# Fitting a nanobody to a metallopeptidase family protein

A histidine sits on a helix of the target, a metallopeptidase family protein from the Bacteroidota/Chlorobiota group. It begins an HExxH sequence, the classic metal-binding motif of such enzymes.

Target sequence: MAQQRGHIELTRDAFEEIAQDAYDALPDDFHDTIDNVYIVVEDYPSEETQKKMRVSREGLLGLYEGVPLTQRGTWYGSTPVLPDRITLYQKNIEAVCRDEDELELRIMEVLFHELGHYFGMDEKQVRAAMKKFM

Starting nanobody: QVQLVESGGGLVQAGGSLRLSCAASGFTLSIYDSYWYRQAPGKEREWVAAIYVIPDAIRYADSVKGRFTISRDNAKNTVYLQMNSLKPEDTAVYYCNVLATSPYGAIVAYWGQGTQVTVSA

Predicted complex (target, then binder):
């Protein structure tokens, strides 16, 4: 009965460990071609992010910030670009998960979505690829 | 514009049935996981049911298993919750929730405004 009403709540360290496992479980193609993307974990999106994305504090689970791969290699040459990042919003992801297995799966889905769009896939392509590998 | 609209709530006597609907516009439901939650006055929002797309699966909270059925009609872009054998403790505002990608590539939890279900003794 108590488990039916709760959702998972982890320490930051435990959450980050599962997020790393989820990232490692993604297809090798994602790992082999991404040099400057890193994962950041925050509790909730900032007020600025909430306004920009038109979401409540509790509504945003993940966010990619950077230049998609399909837009790279233009006339700007070899000048270093800013690293891309994926932010996971820990409290919001936990709120929709009952246990660690569901949490890992949900984080994998968030990461797969954000990285798929980095590679220029549309939503149908991302979901089809995800279903094939997961 | 992305919108989820719940409907089908109402007042029903214990033992009765209701069917809730969650109609989506602005995105395609069939490629995303869908959830039903409920919140009784003075209590935390609790998960009720889920229909997952990856992997294909349906799950229920133990308190409703065998009484409630979640389903989706892709042609109508609508998720349903069939509630049978209703009890007074099922009284709550019921919310539909979808985790979907925004136009900016973020994963967002979309929530409807809710529909009231009241089960009288």
């Amino acid at each position: 009965m108590a488990q039916q009403r709760g959702h998972i709540e982890l320490t930051r360290d435990a959450f980050e460990e599962i997020a790393q496992d989820a990232y490692d479980a993604l297809p090798d193609d994602f790992h082999d071609t991404i040099d400057n993307v890193y994962i950041v974990v925050e509790d909730y999106p900032s007020e600025e992010t909430q306004k920009k994305m038109r979401v409540s504090r509790e509504g945003l689970l993940g966010l990619y910030e950077g230049v998609p791969l399909t837009q790279r290699g233009t006339w700007y040459g070899s000048t270093p670009v800013l690293p891309d990042r994926i932010t996971l919003y820990q409290k919001n992801i936990e709120a929709v998960c009952r246990d660690e297995d569901e949490l890992e799966l949900r984080i994998m889905e968030v990461l797969f979505h954000e990285l798929g769009h980095y590679f220029g896939m549309d939503e149908k392509q991302v979901r089809a690829a995800m279903k094939k590998f997961m | 514009q992305v919108q989820l609209v719940e409907s089908g709530g109402g007042l029903v006597q214990a033992g009765g049935s209701l069917r809730l609907s969650c109609a989506a516009s602005g995105f395609t439901l069939s490629i995303y996981d869908s959830y039903w939650y409920r919140q009784a006055p003075g209590k935390e929002r609790e998960w009720v049911a889920a229909i997952y797309v990856i992997p294909d699966a349906i799950r229920y909270a133990d308190s409703v298993k065998g009484r409630f059925t979640i389903s989706r009609d892709n042609a109508k872009n609508t998720v349903y919750l069939q509630m049978n054998s209703l009890k007074p403790e099922d009284t709550a505002v019921y919310y539909c929730n979808v985790l979907a990608t925004s136009p900016y590539g973020a994963i967002v939890a979309y929530w409807g405004q809710g529909t009231q279900v009241t089960v009288s003794a």

That histidine is the target's H113. Numbering runs sequentially along each chain and follows no antibody scheme. All structures and outcomes here come from computation, not experiment. Each trial alters the parent, meaning the best design so far, and is compared with it.

## CDR3 and the target's helices

Trial 1, I107F, is predicted to strengthen binding to the target. In the binder's CDR3, I107 rests against target L61, V110 and H113, while its backbone hydrogen-bonds to L61, G62 and E114. Phenylalanine keeps all this and also reaches target E109. The larger ring probably fills the space better, although binder D56 loses its salt bridge to target K131. I107F is carried forward.

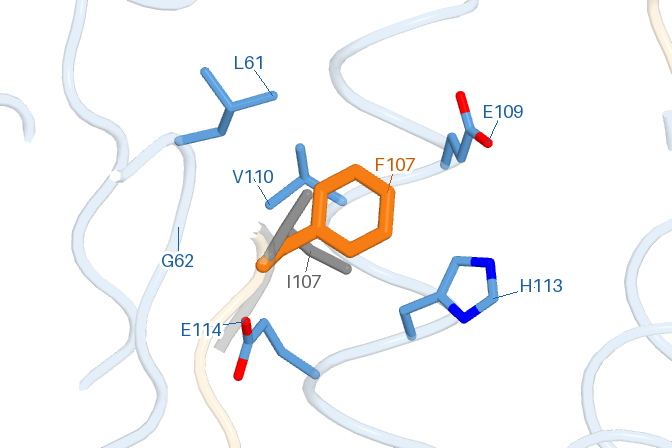
I107F beside target L61, E109, V110 and H113, with the old side chain gray, the new one orange and target residues blue. Each close-up shows one of several predicted models, with close polar atoms joined by dashes; the discussion ignores those that don't recur across predictions.

In trial 2, with I54K+L99V+A100G, predicted binding suffers badly. The parent's I54, in CDR2, lies against target R127, M130, K131 and M134. Its L99 meets target L61 and R106, and its A100 has no steady partner. The variant cannot be placed reliably, so its contacts are unknown. Lysine near two positive side chains is a plausible problem, but the three changes cannot be separated.

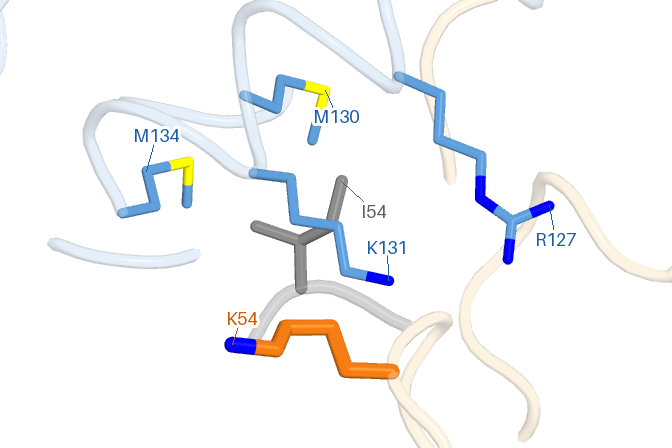
I54K laid onto the parent's pose, near target R127, M130, K131 and M134.

## The CDR3 tip and the surface around target M53

After Y104W, in trial 3, modelled binding deteriorates. Binder Y104 leans on target M53 and R54 and hydrogen-bonds to the latter, whereas tryptophan only grazes target M53 and H117. The bulkier ring seems unable to settle in the same place. The parent stays.

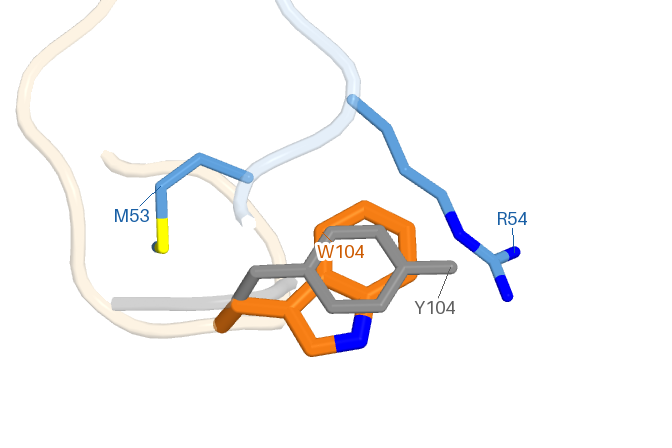
Y104W with target M53 and R54.

Trial 4, I54K+T101V+A106L, is predicted to underperform the parent by a wide margin. Binder T101 only brushes target H113, H117 and E123, and binder A106 is similarly loose around target M53 and L60. No dependable pose emerges for the variant. Both large losses so far share I54K, which raises suspicion without isolating it.

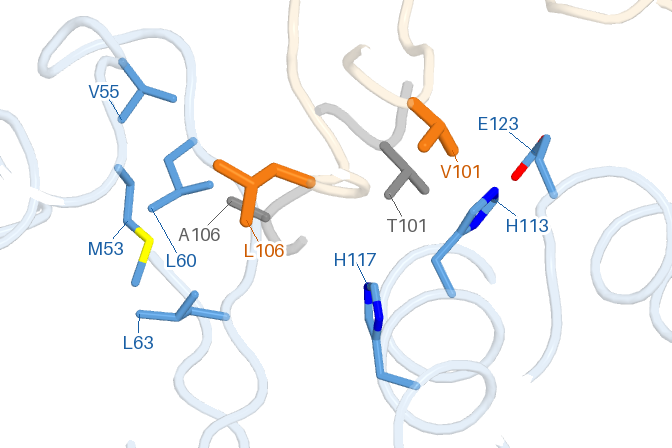
A106L and T101V among target M53, L60, L63, H113, H117 and E123.

The Y35M+L99V+A106L mutant of trial 5 looks like an improvement in the model. Binder L106 now nestles against target M53 and L60, a sensible hydrophobic match. Binder V99 keeps target R106 and trades L61 for V96, while binder M35 gives up tyrosine's hydrogen bond to R106 and makes only glancing contact.

Elsewhere, binder V53 and D56 gain polar contacts with target K131, and binder T101 closes on H113. The binder's Y104 loses its packing, and its F107 loses the backbone bond to target G62. No single change can claim the gain, and all three are carried forward.

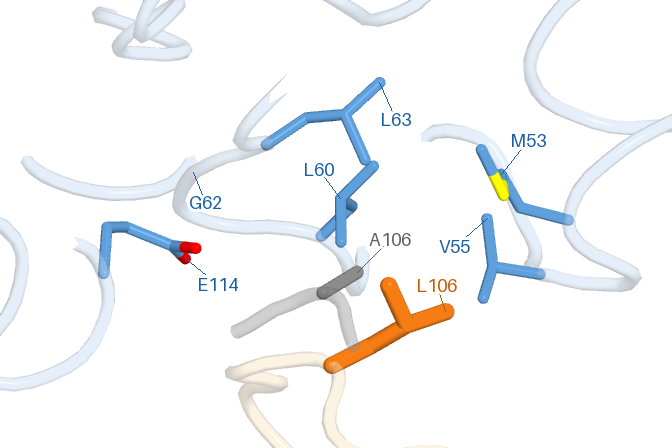
A106L with target M53, V55, L60 and L63.

## Backbone contacts and the charges facing CDR1

Trial 6, I31L+A109S, leaves predicted binding about unchanged. Before and after, binder position 31 hydrogen-bonds to target R127 and position 109 to target G59. Both use their backbone, which may explain why these side chains can be swapped. Neither change is kept.

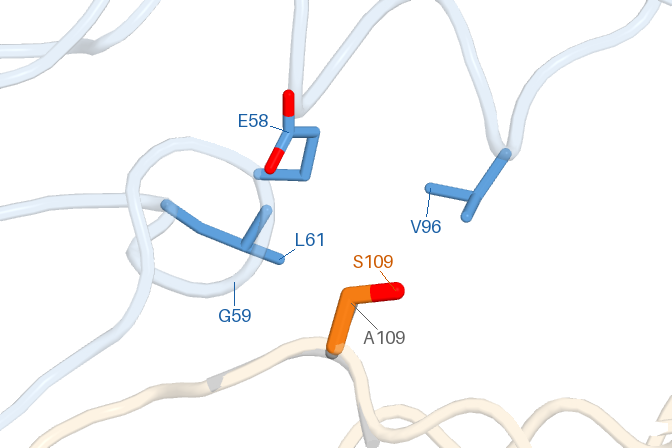
A109S near target E58, G59, L61 and V96.

As for D33R+F107R, trial 7, computed binding suffers heavily. Binder D33 forms a salt bridge with target R106, though it also lies near the like-charged E109. Arginine reverses that charge, and a second arginine replaces the ring lying against target L61 and V110. Either could be costly, but the model offers no trustworthy pose to inspect.

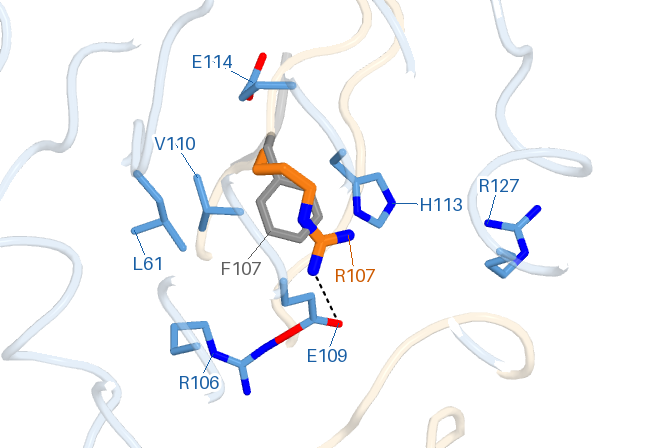
F107R with target L61, R106, E109, V110 and H113.

## Around target H113 and E123

After T101V, in trial 8, predicted binding remains comparable. Binder T101 hydrogen-bonds to target H113 and E123. Valine, similar in shape but without a hydroxyl, keeps only the packing. Meanwhile, the backbone of binder G105 gains a bond to H113 and binder W47 meets target G6, perhaps in compensation. The parent keeps threonine.

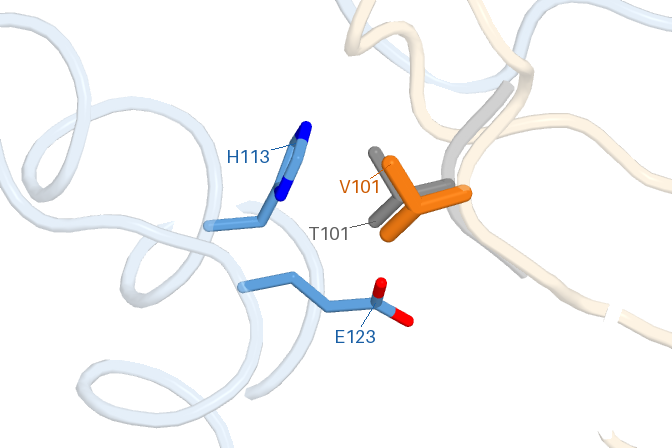
T101V beside target H113 and E123.

Trial 9, Y52P+T101G, underperforms the parent in the prediction. Binder Y52 both touches and hydrogen-bonds to target E102, whereas proline has no steady contact. Binder G101 scarcely reaches target H113 and E123, and the polar links to target K131 disappear. New contacts, including salt bridges from binder D33 to target R127 and binder E44 to target R5, apparently fail to repay these losses.

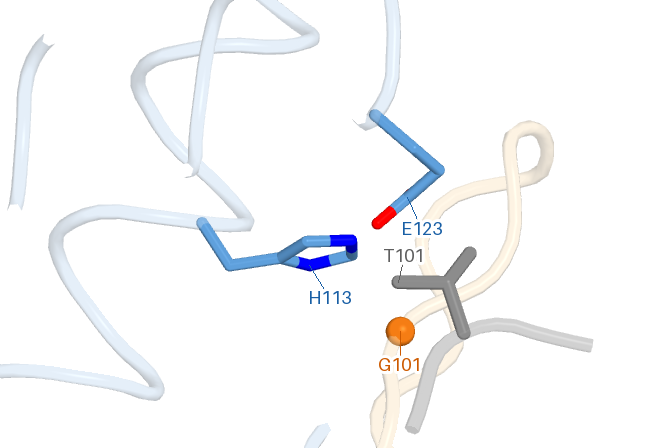
T101G beside target H113 and E123.

## CDR2 and the patch at target L61 and V110

Trial 10's I54N+D56E+F107T mutant looks like a large step backward in the model. Binder N54 lets go of target M130, K131 and M134, and binder E56 fails to keep the K131 salt bridge despite having the same charge. Binder T107 still meets target L61 and V110 and hydrogen-bonds to H113, but no longer reaches E109. Lost nonpolar packing at two sites may outweigh the new hydrogen bonds.

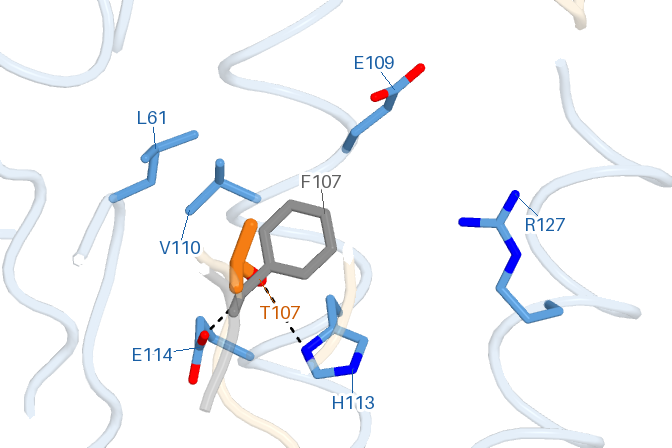
F107T with target L61, E109, V110, H113 and E114.

Trial 11, D33L+F107R, is expected to weaken binding greatly, and the variant has no reliable placement. Leucine avoids the charge reversal of trial 7 but still cannot form a salt bridge with target R106. Both trials remove the binder's aspartate and its phenylalanine together, so neither shows which matters more.

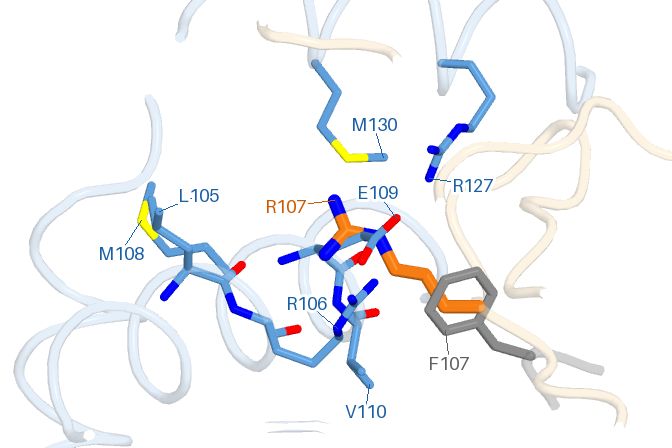
F107R laid onto the parent's pose, near target R106, E109, V110 and R127.

## The start of CDR3

With N97I+T101V, in trial 12, predicted binding improves. Binder V101 behaves as in trial 8, and binder G105 again bonds to target H113. Because T101V alone makes little difference to this same parent, the gain points to N97I, at least in valine's company.

Local contacts do not explain it, since binder I97, like asparagine, only skims target V96. The effect may be indirect: binder M35 now settles against V96, and binder E44 pairs with target R5. Both changes are carried forward.

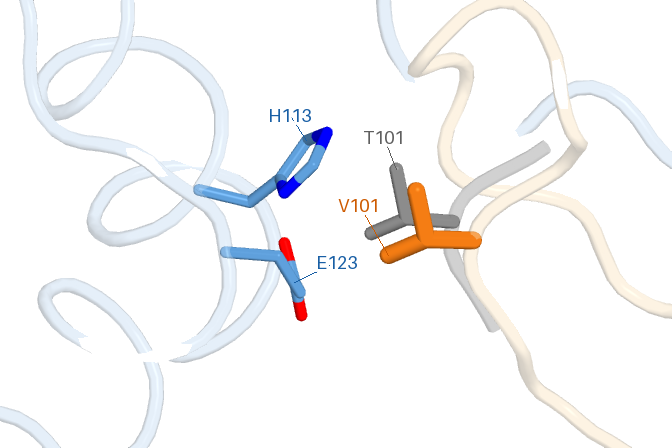
T101V with target H113 and E123.

## The target's C-terminal methionines

After I31T+I54K, in trial 13, modelled binding deteriorates sharply. Binder K54 keeps target K131 but loses M130 and M134. Binder T31 touches target R127 without the former backbone bond, and binder Y32 loses contact with that arginine. A charged residue probably suits this oily, positively bordered patch poorly, consistent with trials 2 and 4, although none of the three tests I54K alone.

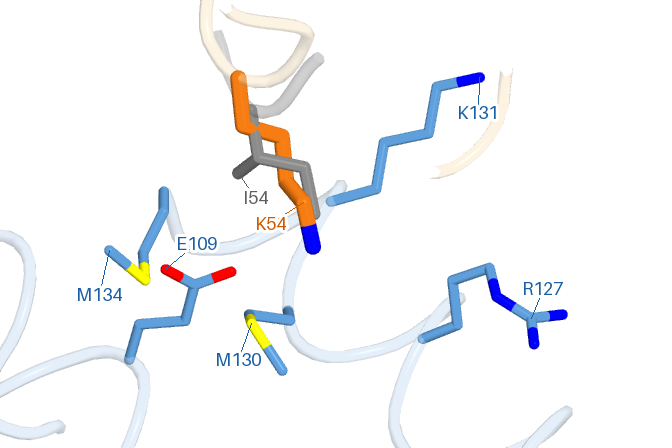
I54K among target R127, M130, K131 and M134.

## CDR3 along the target's loop

Trial 14, L106W+F107I+A109L, ranks far below the parent in predicted binding. Binder W106 adds target L63 to its contacts, and binder L109 adds target L61 and V96. However, binder I107 loses target E109, binder G105 loses its bond to H113, and binder V108 leaves target L60. Undoing trial 1 probably contributes, and the larger side chains may displace the loop.

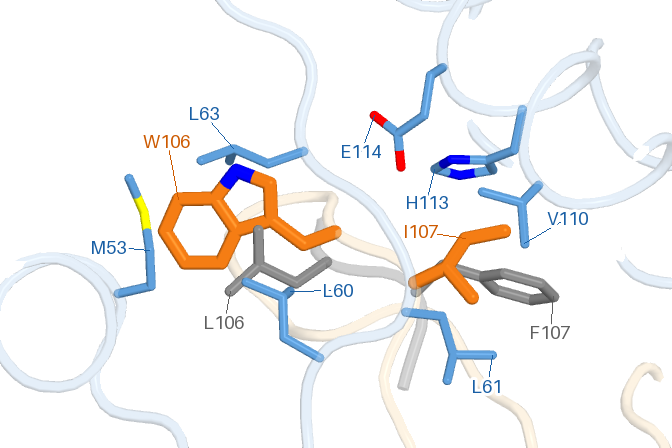
F107I and L106W with target M53, L60, L61, L63, V110 and H113.

The V101A mutant of trial 15 honestly looks like a wash in the model. Alanine still reaches target H113 and E123, though binder V108 loses target L60. A methyl group seems sufficient here. The parent keeps valine.

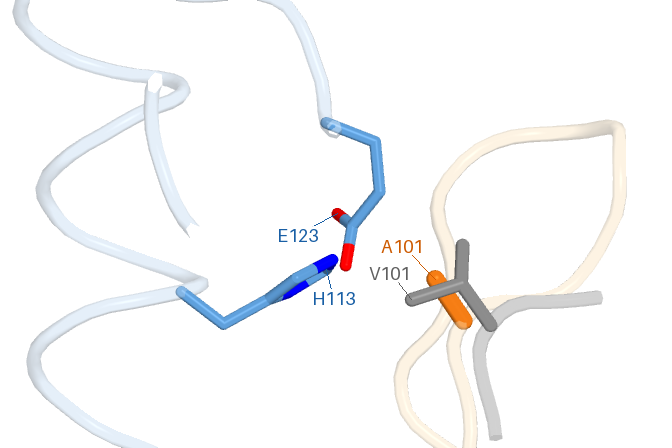
V101A beside target H113 and E123.

Trial 16, Y104G, leaves predicted binding essentially unchanged and is not kept. Neither tyrosine nor glycine holds a steady target contact. In trial 3's parent, this tyrosine lies against target M53 and R54, so a position's importance appears to depend on the surrounding design.

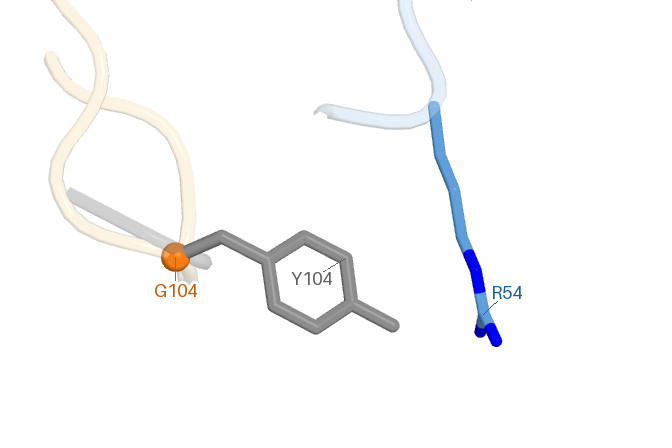
Y104G near target R54.

## The whole interface

The best design comes from trial 12 and carries Y35M+N97I+L99V+T101V+A106L+I107F. Its interface is confidently modelled, and it is predicted to bind far better than the start.

Final nanobody: QVQLVESGGGLVQAGGSLRLSCAASGFTLSIYDSMWYRQAPGKEREWVAAIYVIPDAIRYADSVKGRFTISRDNAKNTVYLQMNSLKPEDTAVYYCIVVAVSPYGLFVAYWGQGTQVTVSA

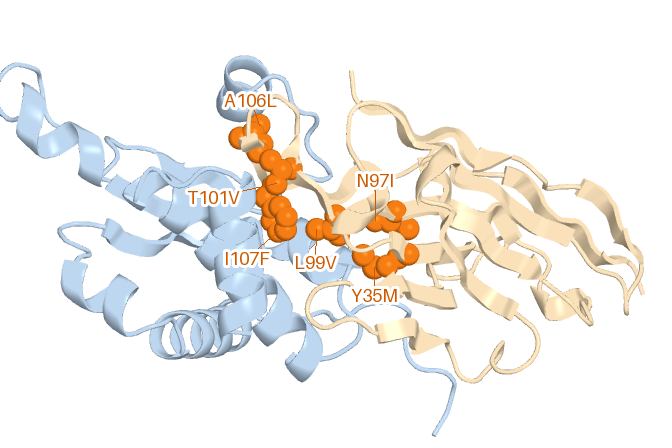
The final complex, with the target pale blue, the binder pale orange and side chains that differ from the start as orange spheres.

The predictions favor a CDR3 that pairs its backbone with target G59 and L61 and presents well-fitted hydrophobic side chains. Phenylalanine at binder 107, against target L61, E109, V110 and H113, has the cleanest support. Leucine at binder 106, against target M53 and L60, is favored together with binder M35 and V99, as is binder I97 alongside V101.

Outside CDR3, they favor keeping a hydrophobic residue at binder 54 for target M130 and M134, aspartate at 33 for target R106, and tyrosine at 52 for target E102, though this evidence comes from combined changes. Binder 101 accepts threonine, valine or alanine, and the final design can spare the side chain at 104.

The predictions argue against tryptophan at binder 104 where tyrosine engages the target. They also disfavor combinations that put charged or polar residues at binder 54 or 107, strip the contacts from 52 and 101, or enlarge 106 and 109 while giving up the ring at 107.